The target was carnitinyl-CoA dehydratase, an enzyme of the crotonase family. The site for its 93-residue minibinder consisted mostly of loops, with a few helical stretches, and offered a mix of nonpolar and charged side chains.

Target sequence: MPEFVTSETRGPILIVTMNRPEVYNAVHPPMHMEMDAIWNDFRDNPDLWVAVLTGAGDKAFSAGNDLKHSASGKGGSIPDSGFAGLSKRFDLDKPVIAAVNGFAMGGGFETALACDIIIGADNSTYALPEVKVGFFAATGGVQRLSRFMSRTKANELLFTGRHMDAAEALGHGILNAVVPQADLMEAAMKMAEEIASQSPSSVRATKRVLNEMARAEGLNDSLAYSYEVLGELMKTEDHREGVTAFVEKRKPDWVNR

Starting binder: GPNVNARQFSELFNRFFGGDATGKAILFEMTEDDLDALMDKNYDKHPDVFDDLVKALETGDYDLSEEVLDAFAKLFLDIEHDYIELLKERGLR

Predicted structure:
């Protein structure tokens, strides 16, 4: 059976690779479903704590929606979790790092924006060009760009549909880092390892609160939710281990429970 | 050469892929001169696609096979990639 998305593990780190490089990792309905299933399994597997998402090849992270299926009227089915199983996914409390290996267009950029940390190759490029032809970035681009950067700069990108390079995206604060393409996966894995060296239950609690903010009616409600989540966290084995390790002046042994 | 000019290419793209917002937007951005140049650049990599497109235009038979449509989509994506590289050379506007 063809695999349009591949995955591998390295300790608590899941590496997910969009694998249609011959069509610049365009996402068609079977690939949306493979991605959805991979994220469901990642969510539910206690041995996996952080993921890295990248594209196969050296030219594109993702061109976005598949041309043929987008145009046919039979394609375009997107799972309830959204584009690439990610753009509307708020049930995943584990961090996802985007390692953007090349251009990210439309849904491809929206997939990167749905990740928690974004590292770009120095030749990566980004655009949400849909407004140029009477559409808009409906699968998270509008919502996420307007939150990631100053409002007026986000509006310029969203209202013009113009392209930007990795240096500009870094300057806006969209990207966490820009590295040579050859170093991209090393940089992404180093970030994943740093996250995995922290308490996984605390990292999940942090992201859970962040995910709830999409539904919260303001800062006061979000802070109230944070205290509920903190109370739950303080009952975990890892919370007790963190406290004990500090007193004993040793590194904690996290077990994600 | 390709024997398809930029206007003809755009008409064929819109007929088969015009429901795709991202691809349509990229095509709309290109000047006719840029698209013509990028088709010339990609001609040798796509030995049969341009011939199939020319035949469709000459005969008016737009009932293209899935194989031809897959090849046309790939041609366009190669052109898109090269267009993005061209934009980088020009400072990405």
């Amino acid at each position: 059976m063809p695999e349009f998305v591949t995955s591998e593990t390295r300790g608590p780190i899941l590496i997910v690779t969009m694998n249609r490089p011959e069509v610049y990792n365009a996402v068609h309905p079977p690939m949306h479903m493979e991605m959805d299933a991979i994220w469901n399994d990642f969510r539910d597997n206690p041995d996996l704590w952080v993921a890295v998402l990248t594209g196969a090849g050296d030219k594109a992270f993702s061109a976005g929606n598949d041309l043929k299926h987008s145009a046919s009227g039979k394609g375009g089915s997107i799972p309830d979790s959204g584009f690439a199983g990610l753009s509307k996914r708020f049930d995943l409390d584990k961090p996802v790092i985007a390692a953007v290996n090349g251009f990210a267009m439309g849904g491809g950029f929206e997939t990167a924006l749905a990740c928690d940390i974004i590292i770009g190759a120095d030749n990566s490029t980004y655009a949400l060009p849909e407004v140029k032809v009477g559409f808009f970035a409906a699968t998270g681009g509008v919502q996420r760009l307007s939150r990631f950067m100053s409002r007026t700069k986000a509006n310029e990108l969203l209202f013009t549909g113009r392209h930007m390079d990795a240096a500009e995206a870094l300057g806006h604060g969209i990207l966490n880092a820009v590295v040579p393409q050859a170093d991209l996966m090393e940089a992404a894995m180093k970030m994943a390892e740093e996250i995995a060296s922290q308490s996984p239950s605390s990292v999940r609690a942090t992201k859970r609160v962040l995910n709830e903010m999409a539904r919260a009616e303001g800062l006061n409600d979000s802070l109230a939710y944070s205290y509920e989540v903190l109370g739950e966290l303080m009952k975990t084995e890892d919370h007790r281990e963190g406290v004990t390790a500090f007193v004993e002046k040793r590194k904690p042994d996290w077990v994600n429970r | 050469g390709p024997n398809v000019n930029a206007r003809q290419f755009s008409e064929l793209f819109n007929r088969f892929f015009g429901g795709d917002a991202t691809g349509k937007a990229i095509l709309f951005e290109m000047t006719e001169d840029d698209l013509d140049a990028l088709m010339d650049k990609n001609y040798d990599k796509h030995p049969d696609v341009f011939d199939d497109l020319v035949k469709a235009l000459e005969t008016g038979d737009y009932d293209l096979s899935e194989e031809v449509l897959d090849a046309f989509a790939k041609l366009f994506l190669d052109i898109e990639h090269d267009y993005i590289e061209l934009l980088k050379e020009r400072g990405l506007r």

Every structure here was modelled, and every verdict on binding was a prediction from those models rather than a measurement. Each round made one replacement in the incumbent, the best design up to that point.

Round 1 tried L77T, and the predicted interaction lost a great deal of strength against the starting design. In the binder's fifth helix, L77 had nestled against the target's V23, Y24 and L67. The threonine variant could not be placed reliably, so its contacts were unknown. A shorter, partly polar side chain probably covered too little of this hydrophobic patch. Leucine stayed.

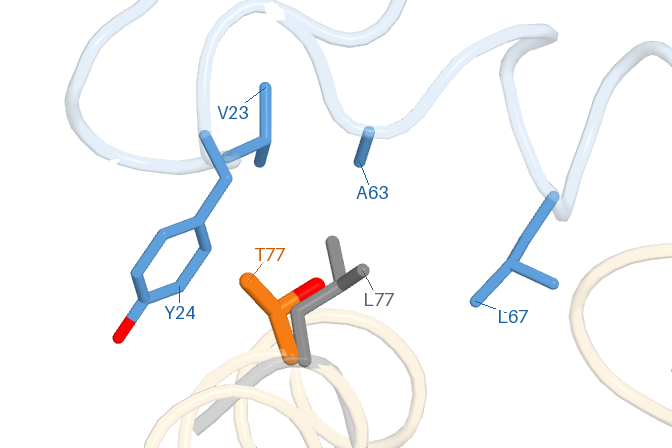
L77T laid onto the earlier pose, with the old side chain in gray, the new one in orange and target residues V23, Y24, A63 and L67 in blue. Only one of the repeated predictions is pictured each time, with dashes for its possible hydrogen bonds; the text counts only contacts that most of the models share.

When it came to E66R in round 2, predicted binding got much worse. The binder's E66, also in helix 5, had formed a salt bridge with the target's K68. Arginine gave no trustworthy model of the complex, plausibly because it put a positive charge beside that lysine and turned attraction into repulsion. The replacement was dropped.

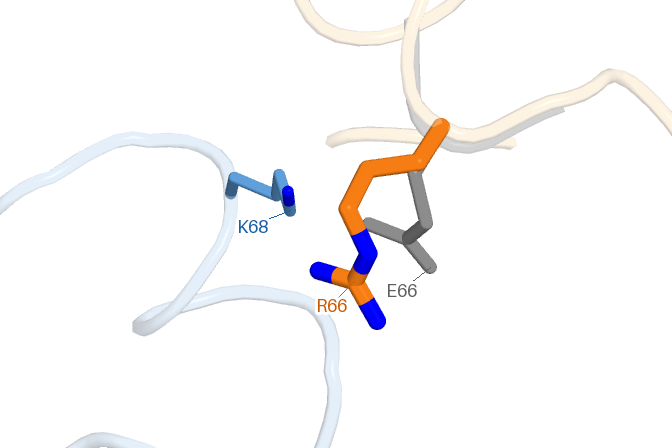
E66R laid onto the earlier pose, beside the target's K68.

After A25M in round 3, the binder was predicted to hold on far more loosely than the incumbent. In helix 2, A25 had rested against the target's P129 and V133, and methionine kept both while reaching K132. Elsewhere, binder F16 and D20 gained hydrogen bonds to target A71 and N65 respectively, while binder F17 lost touch with target K68. These contacts did not explain so large a loss, though the extra bulk may have shifted how the binder sat. Alanine remained.

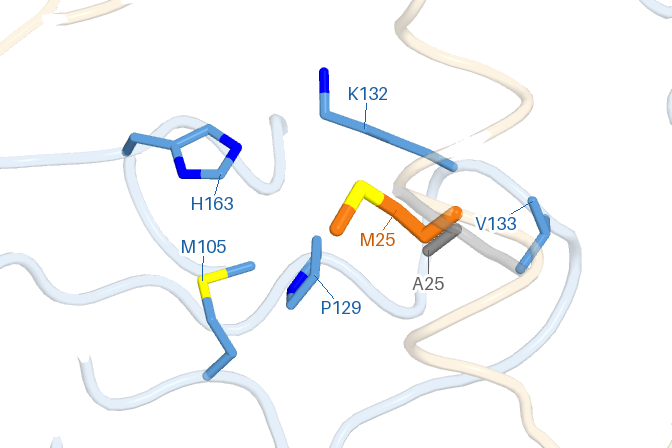
A25M with the old binder laid onto the new pose, near target residues P129, K132 and V133.

With D78E in round 4, recognition of the target was expected to deteriorate sharply. From helix 5, D78 had made a hydrogen bond to the target's Y24, and the variant found no dependable placement. Glutamate carries the same charge on a chain one carbon longer, which suggested that the reach of the side chain mattered here. Aspartate was kept.

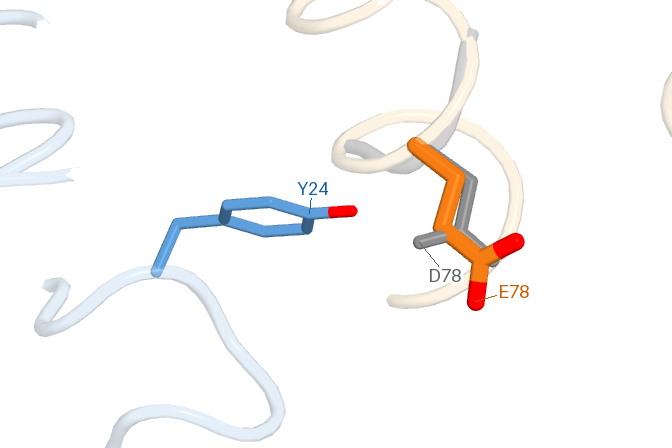
D78E laid onto the earlier pose, next to the target's Y24.

In round 5, the modelled interaction of the R93D variant fell far short of the incumbent's. R93, in the loop at the binder's C-terminus, had only grazed the target's R162. An acid might seem a better neighbour for that arginine, yet the variant yielded no convincing complex. The contacts left this result unexplained, and R93 stayed.

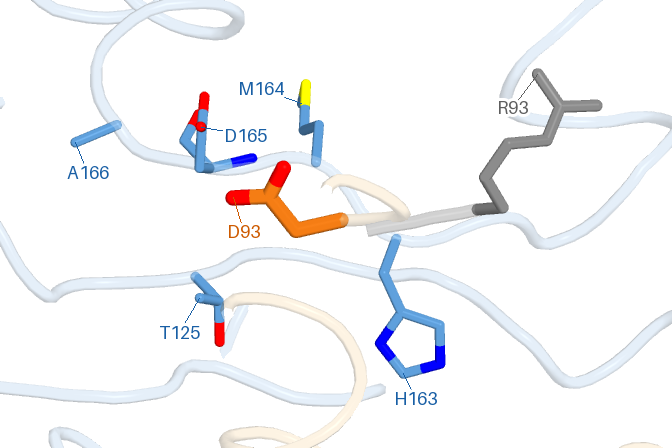
R93D laid onto the earlier pose, with target residues T125, H163, M164, D165 and A166.

As for A21S in round 6, computed binding got much worse. Near the start of helix 2, A21 had been tucked against the target's E130 and F135. With serine, the binder's position was uncertain. The added hydroxyl may have been costly to bury beside an aromatic ring without a good hydrogen-bond partner. Serine was not adopted.

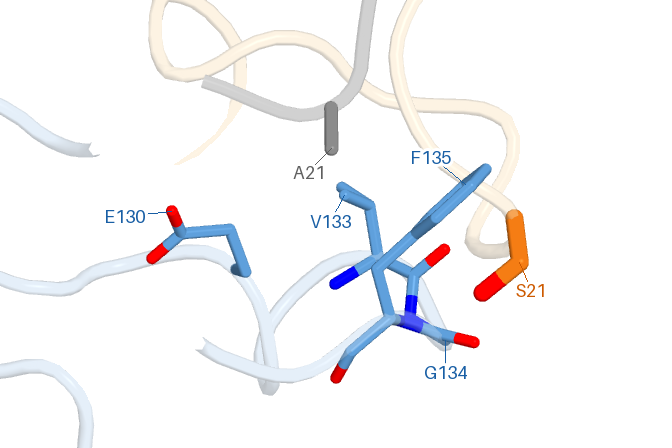
A21S laid onto the earlier pose, among target residues E130, V133, G134 and F135.

After A21M in round 7, the binder was expected to hold on about as tightly as the incumbent. Methionine kept alanine's contact with the target's F135 and traded E130 for V133. Read alongside the serine result, this suggested that nonpolar character mattered more than size at this position. With no clear gain, alanine stayed.

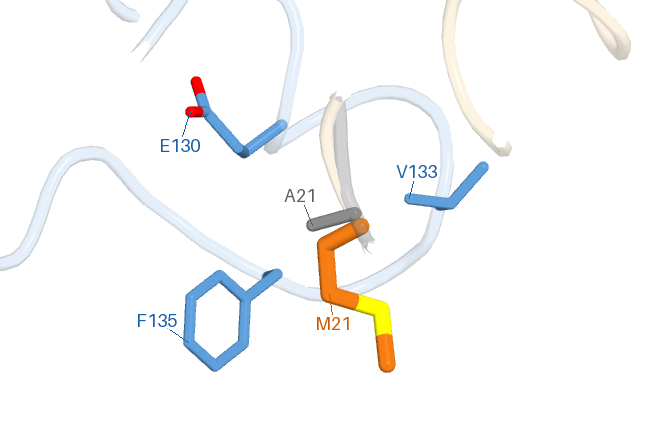
A21M beside the target's E130, V133 and F135.

Round 8 brought D70W, and predicted recognition deteriorated badly. In helix 5, D70 had supplied a second salt bridge to the target's K68. The tryptophan variant could not be positioned with any certainty. A bulky, neutral ring cannot replace that charge pairing, which was the likely cost, and the starting design remained the incumbent.

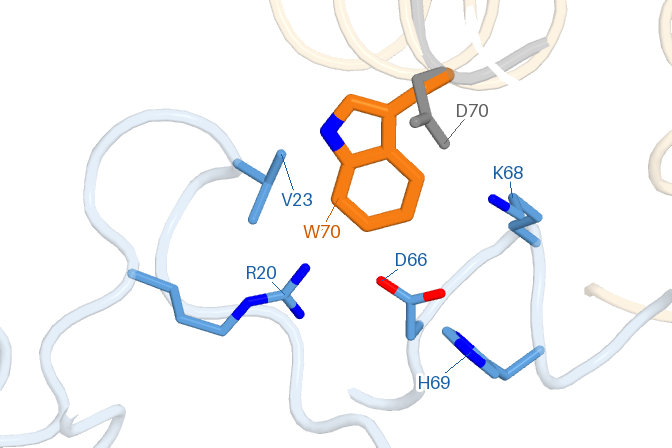
D70W laid onto the earlier pose, near target residues R20, V23, D66, K68 and H69.

In round 9, the predicted interaction of the D20N variant gained strength over the incumbent's. In the loop before helix 2, D20 had touched the target's L67 and S70 and made a hydrogen bond to S70. Asparagine preserved all this and added hydrogen bonds to the target's backbone at N65 and D66. Its amide can donate hydrogen bonds, which a charged aspartate cannot, and that probably suited this stretch of loop. D20N was carried forward in the new incumbent.

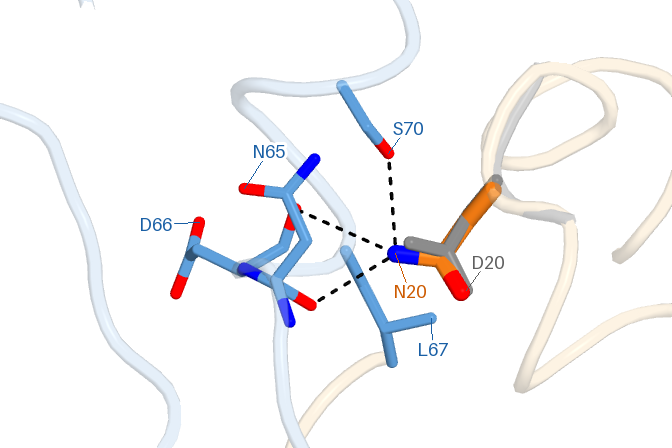
D20N with the target's N65, D66, L67 and S70.

When it came to F28L in round 10, predicted binding stayed roughly where it was. The ring of F28, in helix 2, had leaned on the target's V133, whereas leucine only brushed K132 and V133. Since loosening this contact made little difference, the ring seemed to contribute little. The incumbent kept F28.

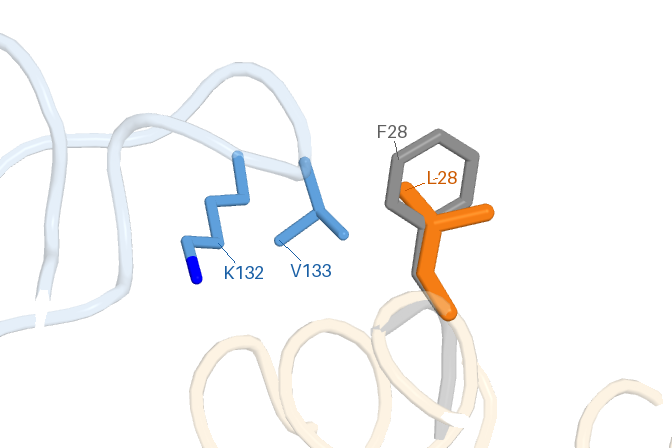
F28L next to the target's K132 and V133.

After I84T in round 11, the binder's modelled grip was far looser than the incumbent's. From helix 5, I84 had pressed against the target's F103, M105 and T125, and no reliable arrangement emerged with threonine. Both side chains branch near the backbone, but threonine is smaller and more polar, so lost hydrophobic packing was the likeliest cause. Isoleucine was retained.

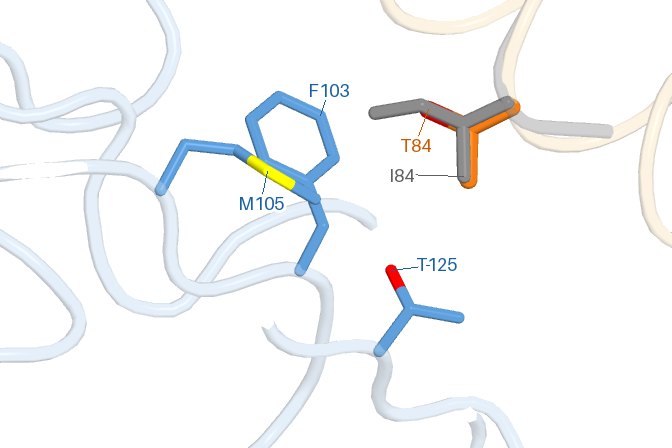
I84T laid onto the earlier pose, against target residues F103, M105 and T125.

With L77W in round 12, recognition was predicted to continue largely unaltered. Tryptophan kept leucine's contacts with the target's V23, Y24 and L67 and extended to A26 and A63. The binder's T22 also picked up a contact with target G106 and a hydrogen bond to target E130. Given the threonine result, the patch appeared to need a sizeable hydrophobic group, with no clear reward for exceeding leucine. L77 stayed.

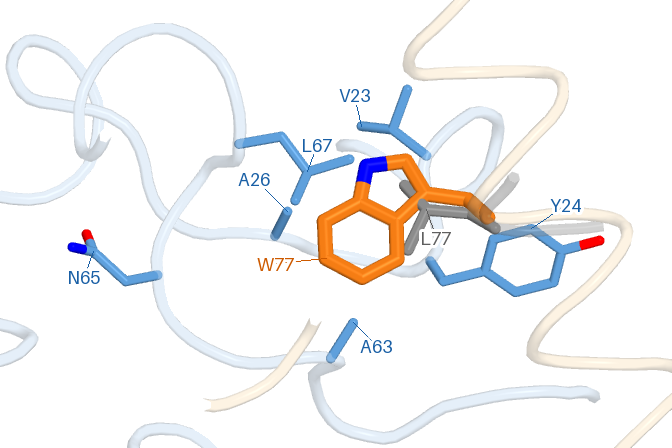
L77W among the target's V23, Y24, A26, A63, N65 and L67.

Round 13 tried E80M, and the computed interaction grew stronger than the incumbent's. In helix 5, E80 had scarcely reached the target's F103 and M105, while methionine settled against both. Elsewhere, binder T22 lost its contact with target P129. Exchanging a charge for a flexible, nonpolar chain probably gave this greasy surface a better partner. E80M joined D20N in the incumbent.

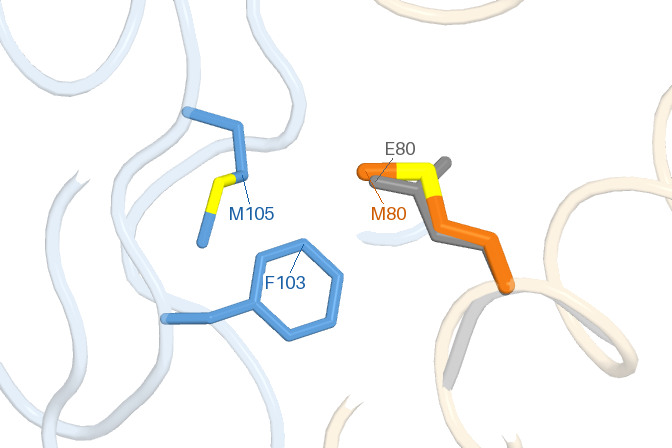
E80M with the old binder laid onto the new pose, beside the target's F103 and M105.

As for F28K in round 14, predicted binding stayed about level. In this incumbent, F28 had lain against the target's V133 and P252. Lysine instead made a hydrogen bond to the backbone of target K132, a residue that binder A25 now touched as well. The new contacts may have offset the old, or, as leucine had suggested, the position was simply tolerant. F28K was not kept.

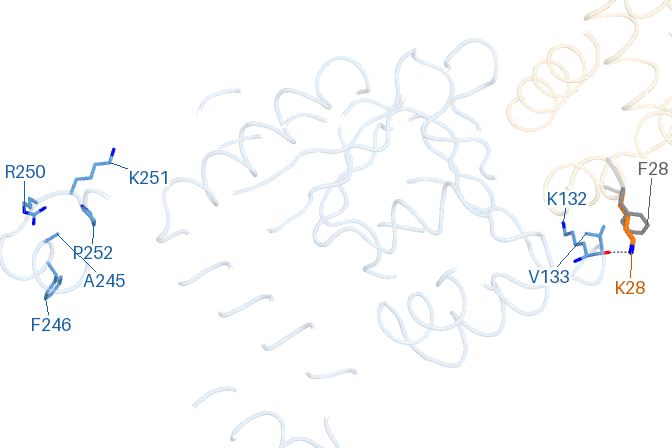
F28K with target residues including K132, V133, F246 and P252.

The best design overall was the starting binder with D20N and E80M. It was predicted to bind far better than the start, and its interface was modelled with confidence.

Final binder: GPNVNARQFSELFNRFFGGNATGKAILFEMTEDDLDALMDKNYDKHPDVFDDLVKALETGDYDLSEEVLDAFAKLFLDIMHDYIELLKERGLR

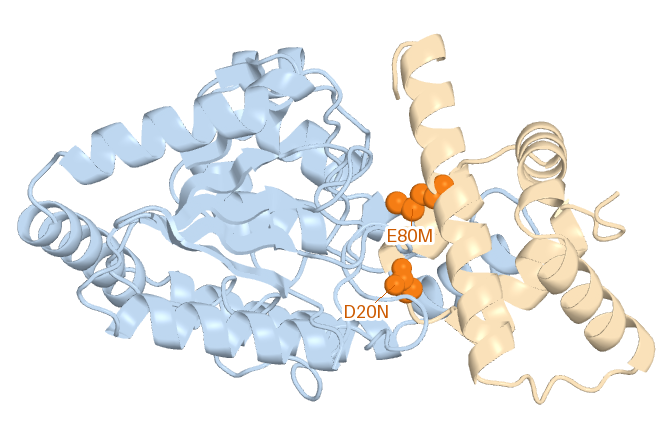
The whole final complex, with the target in pale blue, the binder in pale orange and the side chains changed by D20N and E80M as orange spheres.

Taken together, the predictions favored a binder whose fifth helix covered two hydrophobic patches. Position 77 needed a substantial nonpolar side chain, leucine or tryptophan, against the target's V23, Y24 and L67, while M80 and I84 suited the target's F103 and M105. Around these, the models preferred acids at binder positions 66 and 70 to pair with target K68, the short aspartate at 78 for target Y24, and asparagine at 20 to bond with the target's loop backbone.

In the binder's second helix, position 21 accepted alanine or methionine, 25 did far better with alanine than methionine, and 28 tolerated aromatic, aliphatic or positively charged side chains. The predictions argued against small polar residues at 21, 77 or 84, giving up either acid facing target K68, lengthening D78 and, for reasons the contacts did not reveal, turning the terminal R93 into aspartate.